User: The target is the bacterial YwqK family antitoxin.

Target sequence: MKKVLILIVALSMISCGNNSKEIDLSLLENRSGTFYEKGMDKPFTGKVTAQYPDGQKMLESYWKDGKQEGKQIQYYKDGKPKIEGIFKDGKANGLIKVYDEFGKIIVQEEWRDGVKVKK

Starting minibinder: MDKKELAARAIRRFASYPQIIQVILDKLEEKGKEKLKEKLYHLSDKEWEELEKEFEEELEEVYKKEQ

Predicted starting complex, target first:
Amino acid sequence: MKKVLILIVALSMISCGNNSKEIDLSLLENRSGTFYEKGMDKPFTGKVTAQYPDGQKMLESYWKDGKQEGKQIQYYKDGKPKIEGIFKDGKANGLIKVYDEFGKIIVQEEWRDGVKVKK
Amino acid sequence: MDKKELAARAIRRFASYPQIIQVILDKLEEKGKEKLKEKLYHLSDKEWEELEKEFEEELEEVYKKEQ
Repeated sequence: MKKVLILIVALSMISCGNNSKEIDLSLLENRSGTFYEKGMDKPFTGKVTAQYPDGQKMLESYWKDGKQEGKQIQYYKDGKPKIEGIFKDGKANGLIKVYDEFGKIIVQEEWRDGVKVKK
Repeated sequence: MDKKELAARAIRRFASYPQIIQVILDKLEEKGKEKLKEKLYHLSDKEWEELEKEFEEELEEVYKKEQ
């Protein structure tokens, strides 16, 4: 009974063709500036998450070919955004927004190719 | 503590967050702190701040290199 259940769960976890894999941040490994899932030989593409001790989402980020690509967001324990930004080719590229605990934006800065854009 | 300074520090960490986490994981492994390593994302805010202070020099190198 348990062996069959484990096999079914393992098969249902296999992802094909869509780069929809999701791993915990602790399984992400930096190899000379390109990130991999531990034990894998291909640069990571997919979603990376981390959770608070109570299981609430702490962090969500998106990756393509071992570099951050797209949104990264960190949350307060109540699920409200804490800080978010957009990445391209592993570098911040867009607005970074910082929120207070009430949902108000405290600061936002524009970044381009990993460098703050000066006013 | 000034909100602008706190936000600037938060943005700095956010921009290099994967590199920062890798440094902390490497240091915890080097020091044989496997139990702390296993609960890294389960630390309280206070425990996290203490960890950042412990590895402050290593984290500053990440910030300089990434900025």

Reply: All structures and effects described here are computed predictions, with no confirmation by experiment.

User: What does Y41R do to the binder?

Reply: Tyr41, in helix 2, rests against the target's Leu25, Ala50 and Met58. The mutation is predicted to be damaging. The variant cannot be placed reliably, and a charged arginine probably suits this nonpolar patch less well than an aromatic ring.

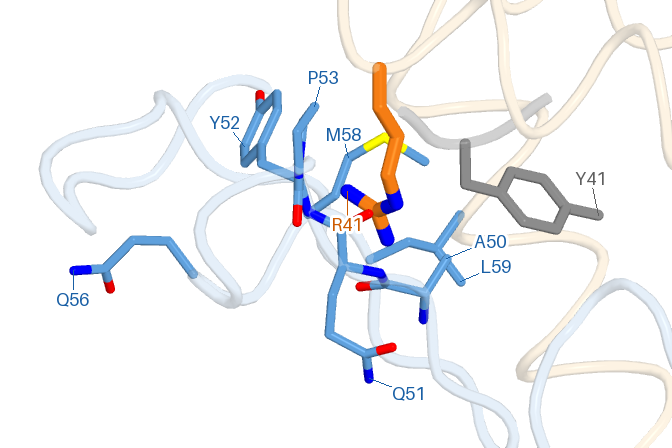
Y41R overlaid on the earlier pose, with the old side chain gray, the new one orange and target residues, including Ala50 and Met58, blue. The close-ups each come from a single predicted structure, whose polar contacts are dashed; only those that persist from model to model count as bonds in the text.

User: And E66H?

Reply: Glu66, in helix 3, only grazes target Gly114. Predicted binding is essentially unchanged, so the starting design remains the incumbent. Histidine brushes the target's Gly90 and Gly114, apparently too lightly to matter.

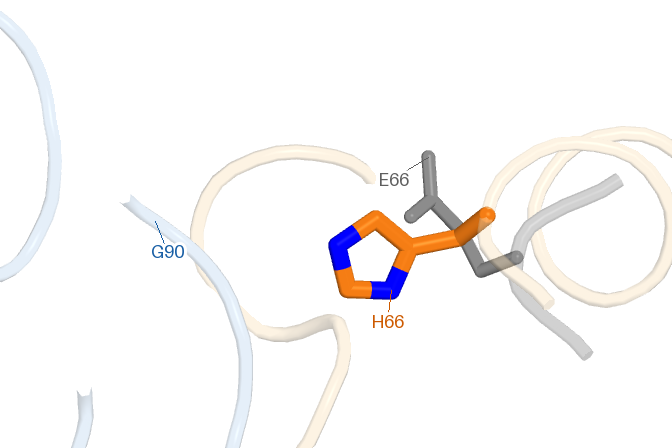
E66H near target Gly90.

User: What about F14S?

Reply: Phe14, in helix 1, nestles among the target's Gln72, Gln74, Ile83, Glu84, Gly85, Phe87 and Ile96, and its backbone hydrogen-bonds to Gln72. Serine is predicted to destabilize the complex severely. No dependable binding mode emerges, plausibly because a small polar group leaves this stretch of the target's sheet uncovered.

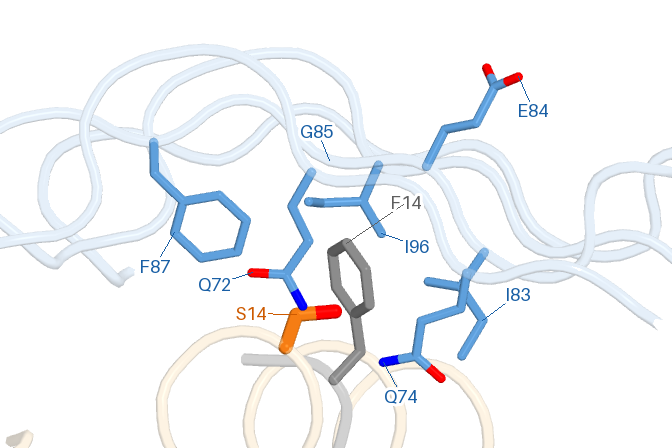
F14S with target Gln72, Ile83, Phe87 and Ile96.

User: How does H42S fare?

Reply: His42, in helix 2, leans on target Pro53. The mutation is predicted to be advantageous, and this variant becomes the incumbent. Serine only skims the target's Tyr52, Pro53 and Lys77, so a smaller residue may ease crowding against these loops.

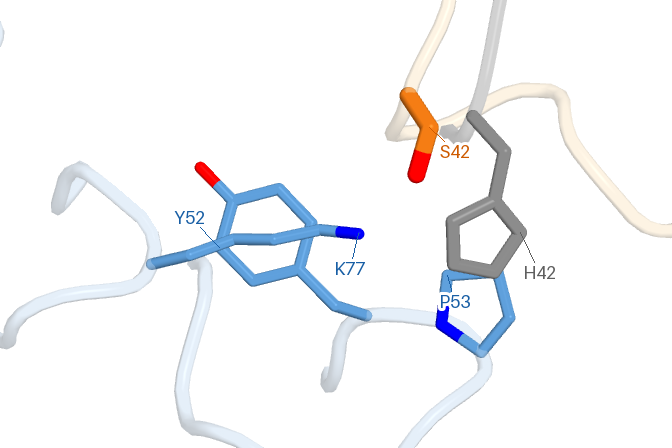
H42S near target Tyr52, Pro53 and Lys77, with the old binder overlaid on the new pose.

User: What happens with I11W on that background?

Reply: Ile11, in helix 1, fits against the target's Ile96, Val98, Glu109 and Trp111. Predicted binding is greatly reduced. The variant has no trustworthy placement; tryptophan, though hydrophobic, is probably too bulky for the space.

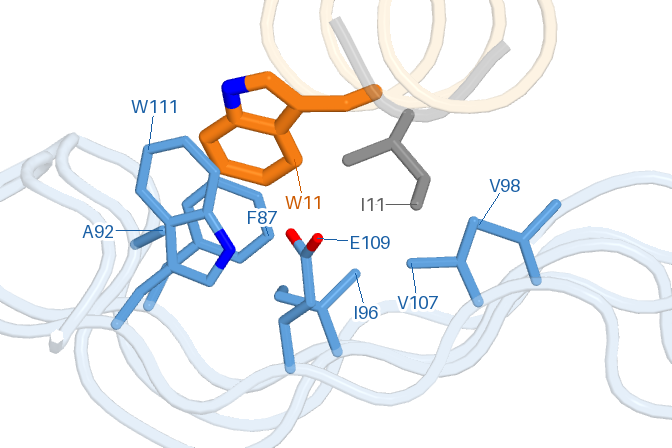
I11W among target Ile96, Val98, Glu109 and Trp111.

User: And F14N?

Reply: The binder's Phe14 covers the sheet around target Ile83, Gly85 and Phe87. This variant is expected to be a much weaker binder. Its position is uncertain, and a short polar amide seems a poor substitute for the ring's broad nonpolar face.

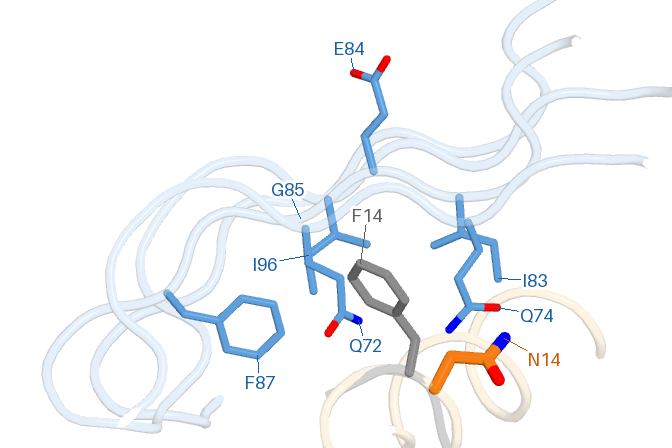
F14N with target Ile83, Gly85 and Phe87.

User: What does Q22K do?

Reply: Gln22, in helix 1, touches the target's Glu29 and Asn30 and hydrogen-bonds to the latter's backbone. Lysine is predicted to destabilize the complex. It makes only glancing contact with target Leu28, Glu29 and Asn30, and the lost hydrogen bond is the likely cost.

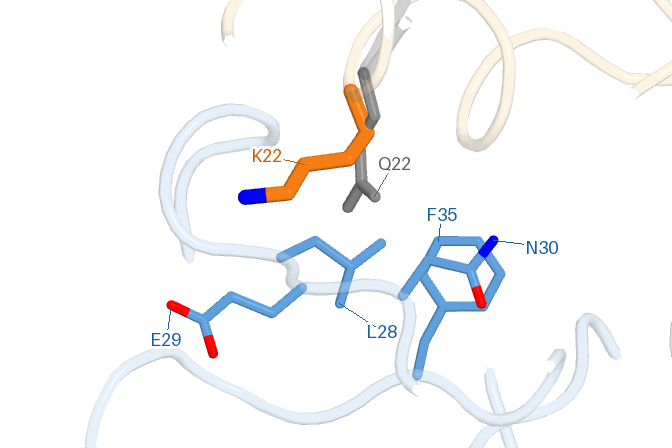
Q22K beside target Leu28, Glu29 and Asn30.

User: And Q22N?

Reply: This shortens the amide side chain that reaches the backbone of target Asn30. Predicted binding is reduced. Asparagine hardly meets that residue and forms no hydrogen bond to it, suggesting that reach matters as well as chemistry.

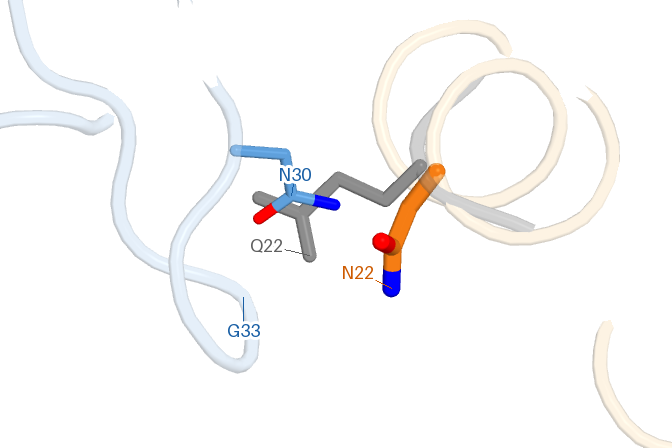
Q22N near target Asn30 and Gly33, with the old binder overlaid on the new pose.

User: How about F14L?

Reply: Leucine replaces the ring lying against target Ile83, Phe87 and Ile96. The mutation is predicted to be highly damaging. No reliable arrangement is found, which hints that hydrophobicity alone cannot stand in for the flat aromatic shape.

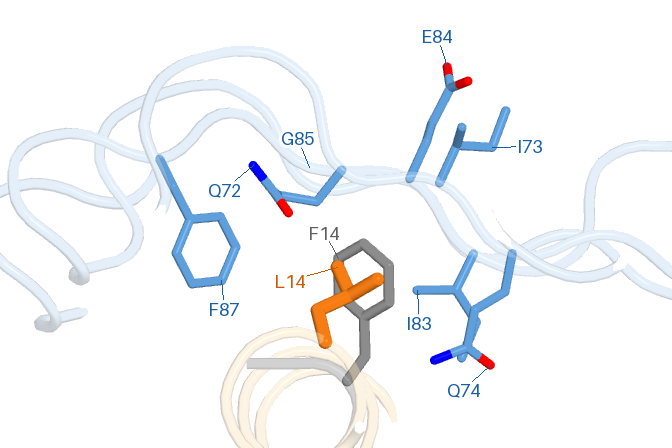
F14L with target Gln72, Ile83 and Phe87.

User: What comes of Q19L?

Reply: Gln19, in helix 1, contacts target Phe35. The variant is expected to be a weaker binder. Leucine touches both Phe35 and Asn30 of the target, but the binder's Gln22 loses its packing against Asn30, so the new contact may displace a more useful one.

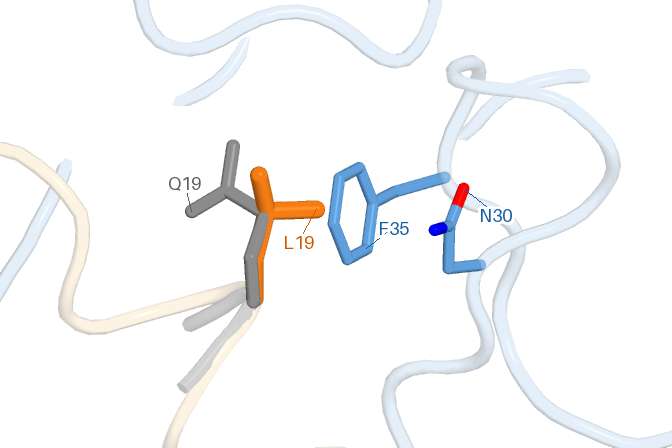
Q19L beside target Asn30 and Phe35.

User: And E49V?

Reply: Glu49, in helix 3, has no lasting contact with the target. Predicted binding is greatly improved, making H42S/E49V the incumbent. Valine has no lasting contact either, but the binder's Asp45 gains a salt bridge to target Lys82, while its Gln22 stops packing against target Glu29. Removing a nearby negative charge may help Asp45 settle into place, though any such effect is indirect.

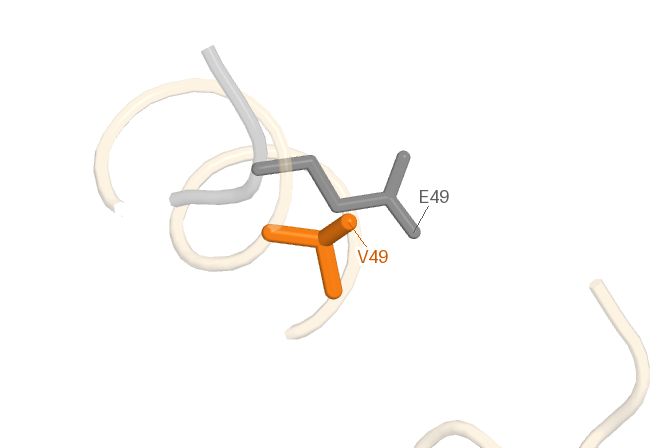
E49V, with no target residue close enough to draw.

User: What does K4I do?

Reply: Lys4, early in helix 1, lies against target Val107. Isoleucine is predicted to destabilize the complex markedly. The variant cannot be positioned with confidence, so contacts offer no explanation; perhaps a branched side chain fits less readily than flexible lysine.

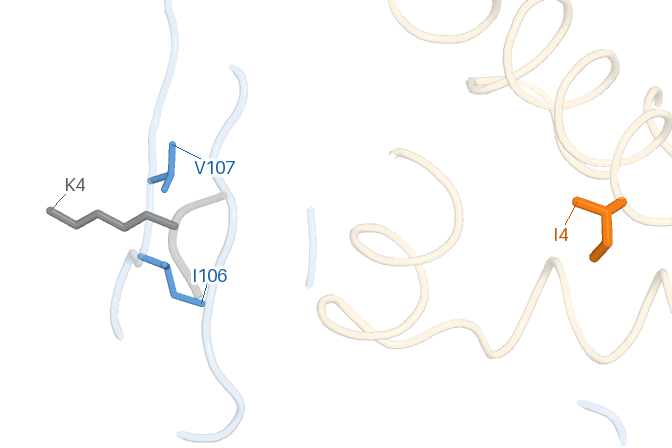
K4I overlaid on the earlier pose, near target Ile106 and Val107.

User: How does A8R fare?

Reply: Ala8, in helix 1, just brushes target Glu109. Arginine is predicted to be advantageous, and the incumbent becomes A8R/H42S/E49V. The new side chain lies against target Val107, and the binder's terminal Gln67 gains contact with target Trp111. Added packing is the likely benefit, since no salt bridge to Glu109 appears.

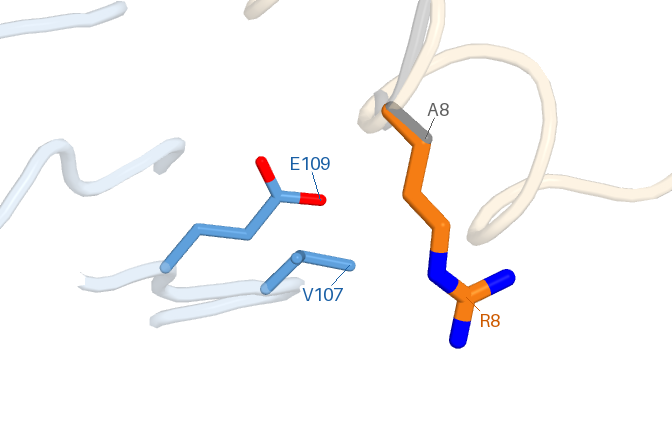
A8R beside target Val107 and Glu109.

User: And its neighbor, A7Y?

Reply: The binder's Ala7 sits against target Val98 and Val107. Predicted binding is sharply reduced. Tyrosine touches Ile106 and Val107 instead, while the binder's Lys3, Lys4 and Gln67 lose their respective contacts with target Ile106, Val107 and Trp111. The large ring probably wedges this end of the helix away.

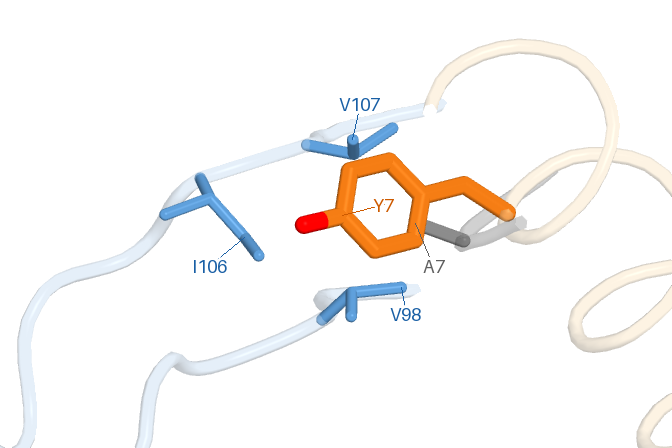
A7Y with target Val98, Ile106 and Val107.

User: What does F14L do in the current incumbent?

Reply: The binder's Phe14 still spans the patch from target Gln72 to Ile96. The variant is expected to be a far weaker binder. Leucine retains target Ile83, Phe87 and Ile96 but loses the backbone hydrogen bond. Although binder Ile11 gains target Val107, binder Tyr17 parts from target Leu59 and Gln74, and binder Ile21 from target Leu25, suggesting a shifted helix.

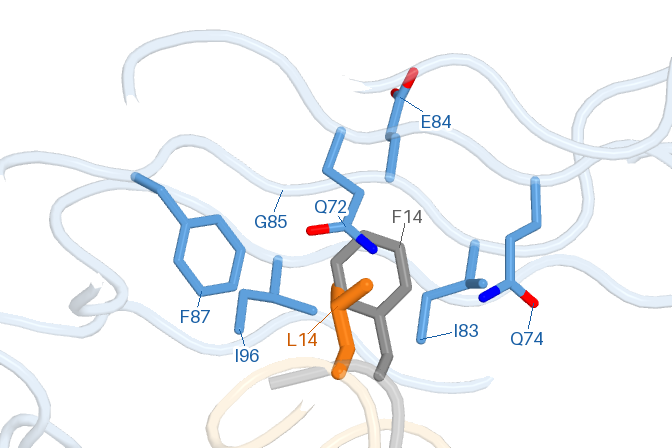
F14L among target Gln72, Ile83, Phe87 and Ile96.

User: What about F14A?

Reply: This trims the ring over target Ile83, Gly85 and Phe87 to a methyl group. It is predicted to be damaging, though less so than leucine. Alanine keeps the backbone hydrogen bond to target Gln72, but the ring's packing disappears, as does the contact of binder Gln67 with target Trp111. A small, helix-friendly residue may leave a gap without disturbing the backbone much.

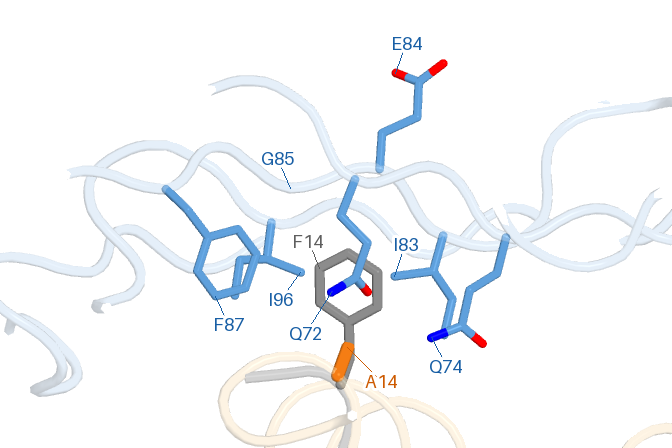
F14A with target Gln72, Ile83, Gly85 and Phe87.

User: And F14T?

Reply: Threonine replaces the same ring, beside target Gln72, Gln74 and Ile83. The mutation is predicted to destabilize the complex greatly. Threonine hydrogen-bonds to Gln74 and touches Ile83, but the bond to Gln72 is gone. The binder's Ile11, Leu25 and Ser42 gain contacts while its Tyr17 and Gln67 lose some, a rearrangement that apparently cannot make up for the ring.

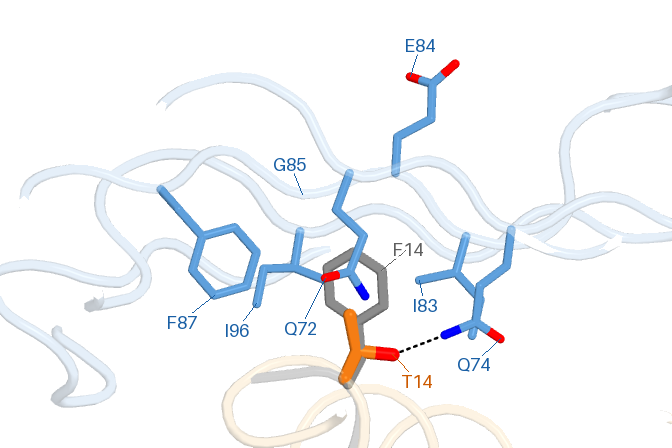
F14T with target Gln72, Gln74 and Ile83.

User: What happens with E38L?

Reply: Glu38, in helix 2, scarcely reaches target Pro53. Predicted binding is reduced. Leucine's contact is just as faint, while binder Tyr17 loses target Gln74 and binder Gln67 loses target Trp111. The local contacts do not explain this result.

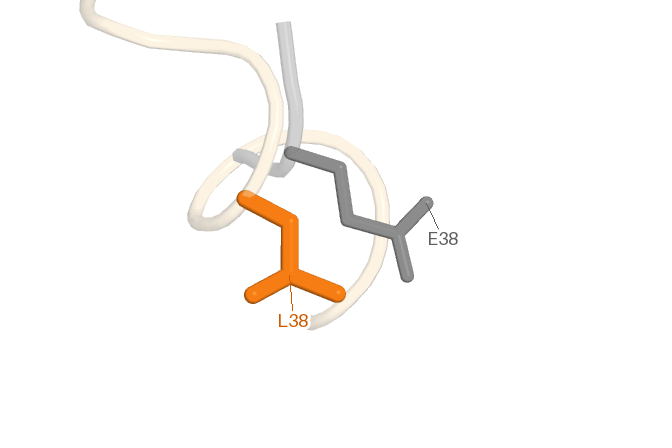
E38L, with no target residue close enough to draw.

User: Which design is best overall?

Reply: A8R/H42S/E49V is expected to be a much stronger binder than the starting design, and its interface is predicted with confidence.

Final sequence: MDKKELARRAIRRFASYPQIIQVILDKLEEKGKEKLKEKLYSLSDKEWVELEKEFEEELEEVYKKEQ

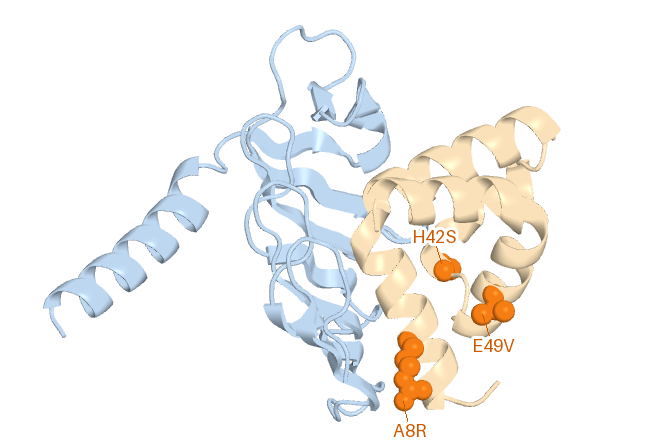
The final complex, with the target pale blue, the binder pale orange and the side chains of A8R/H42S/E49V as orange spheres.

User: What does this target want from a binder?

Reply: The predictions favor a helix fitted closely to the target's sheet. At its center is binder Phe14, with a flat ring over target Ile83, Gly85, Phe87 and Ile96 and a backbone hydrogen bond to Gln72. The binder also does best with a small Ala7 and a medium-sized hydrophobic Ile11 near target Val98, long Lys4 and Arg8 side chains against target Val107, Gln19 on target Phe35, and Gln22 within reach of target Asn30. Its Ala15, Tyr17, Pro18 and Ile21 add packing, though no variant tests them.

Beyond that helix, the predictions favor aromatic Tyr41 on the target's nonpolar patch, a small serine at binder position 42, and valine over glutamate at 49, which comes with the salt bridge from binder Asp45 to target Lys82. They disfavor small, polar or aliphatic replacements for the binder's Phe14, large rings at 7 or 11, arginine at 41, lysine or asparagine at 22, and branched hydrophobic side chains at 4, 19 or 38.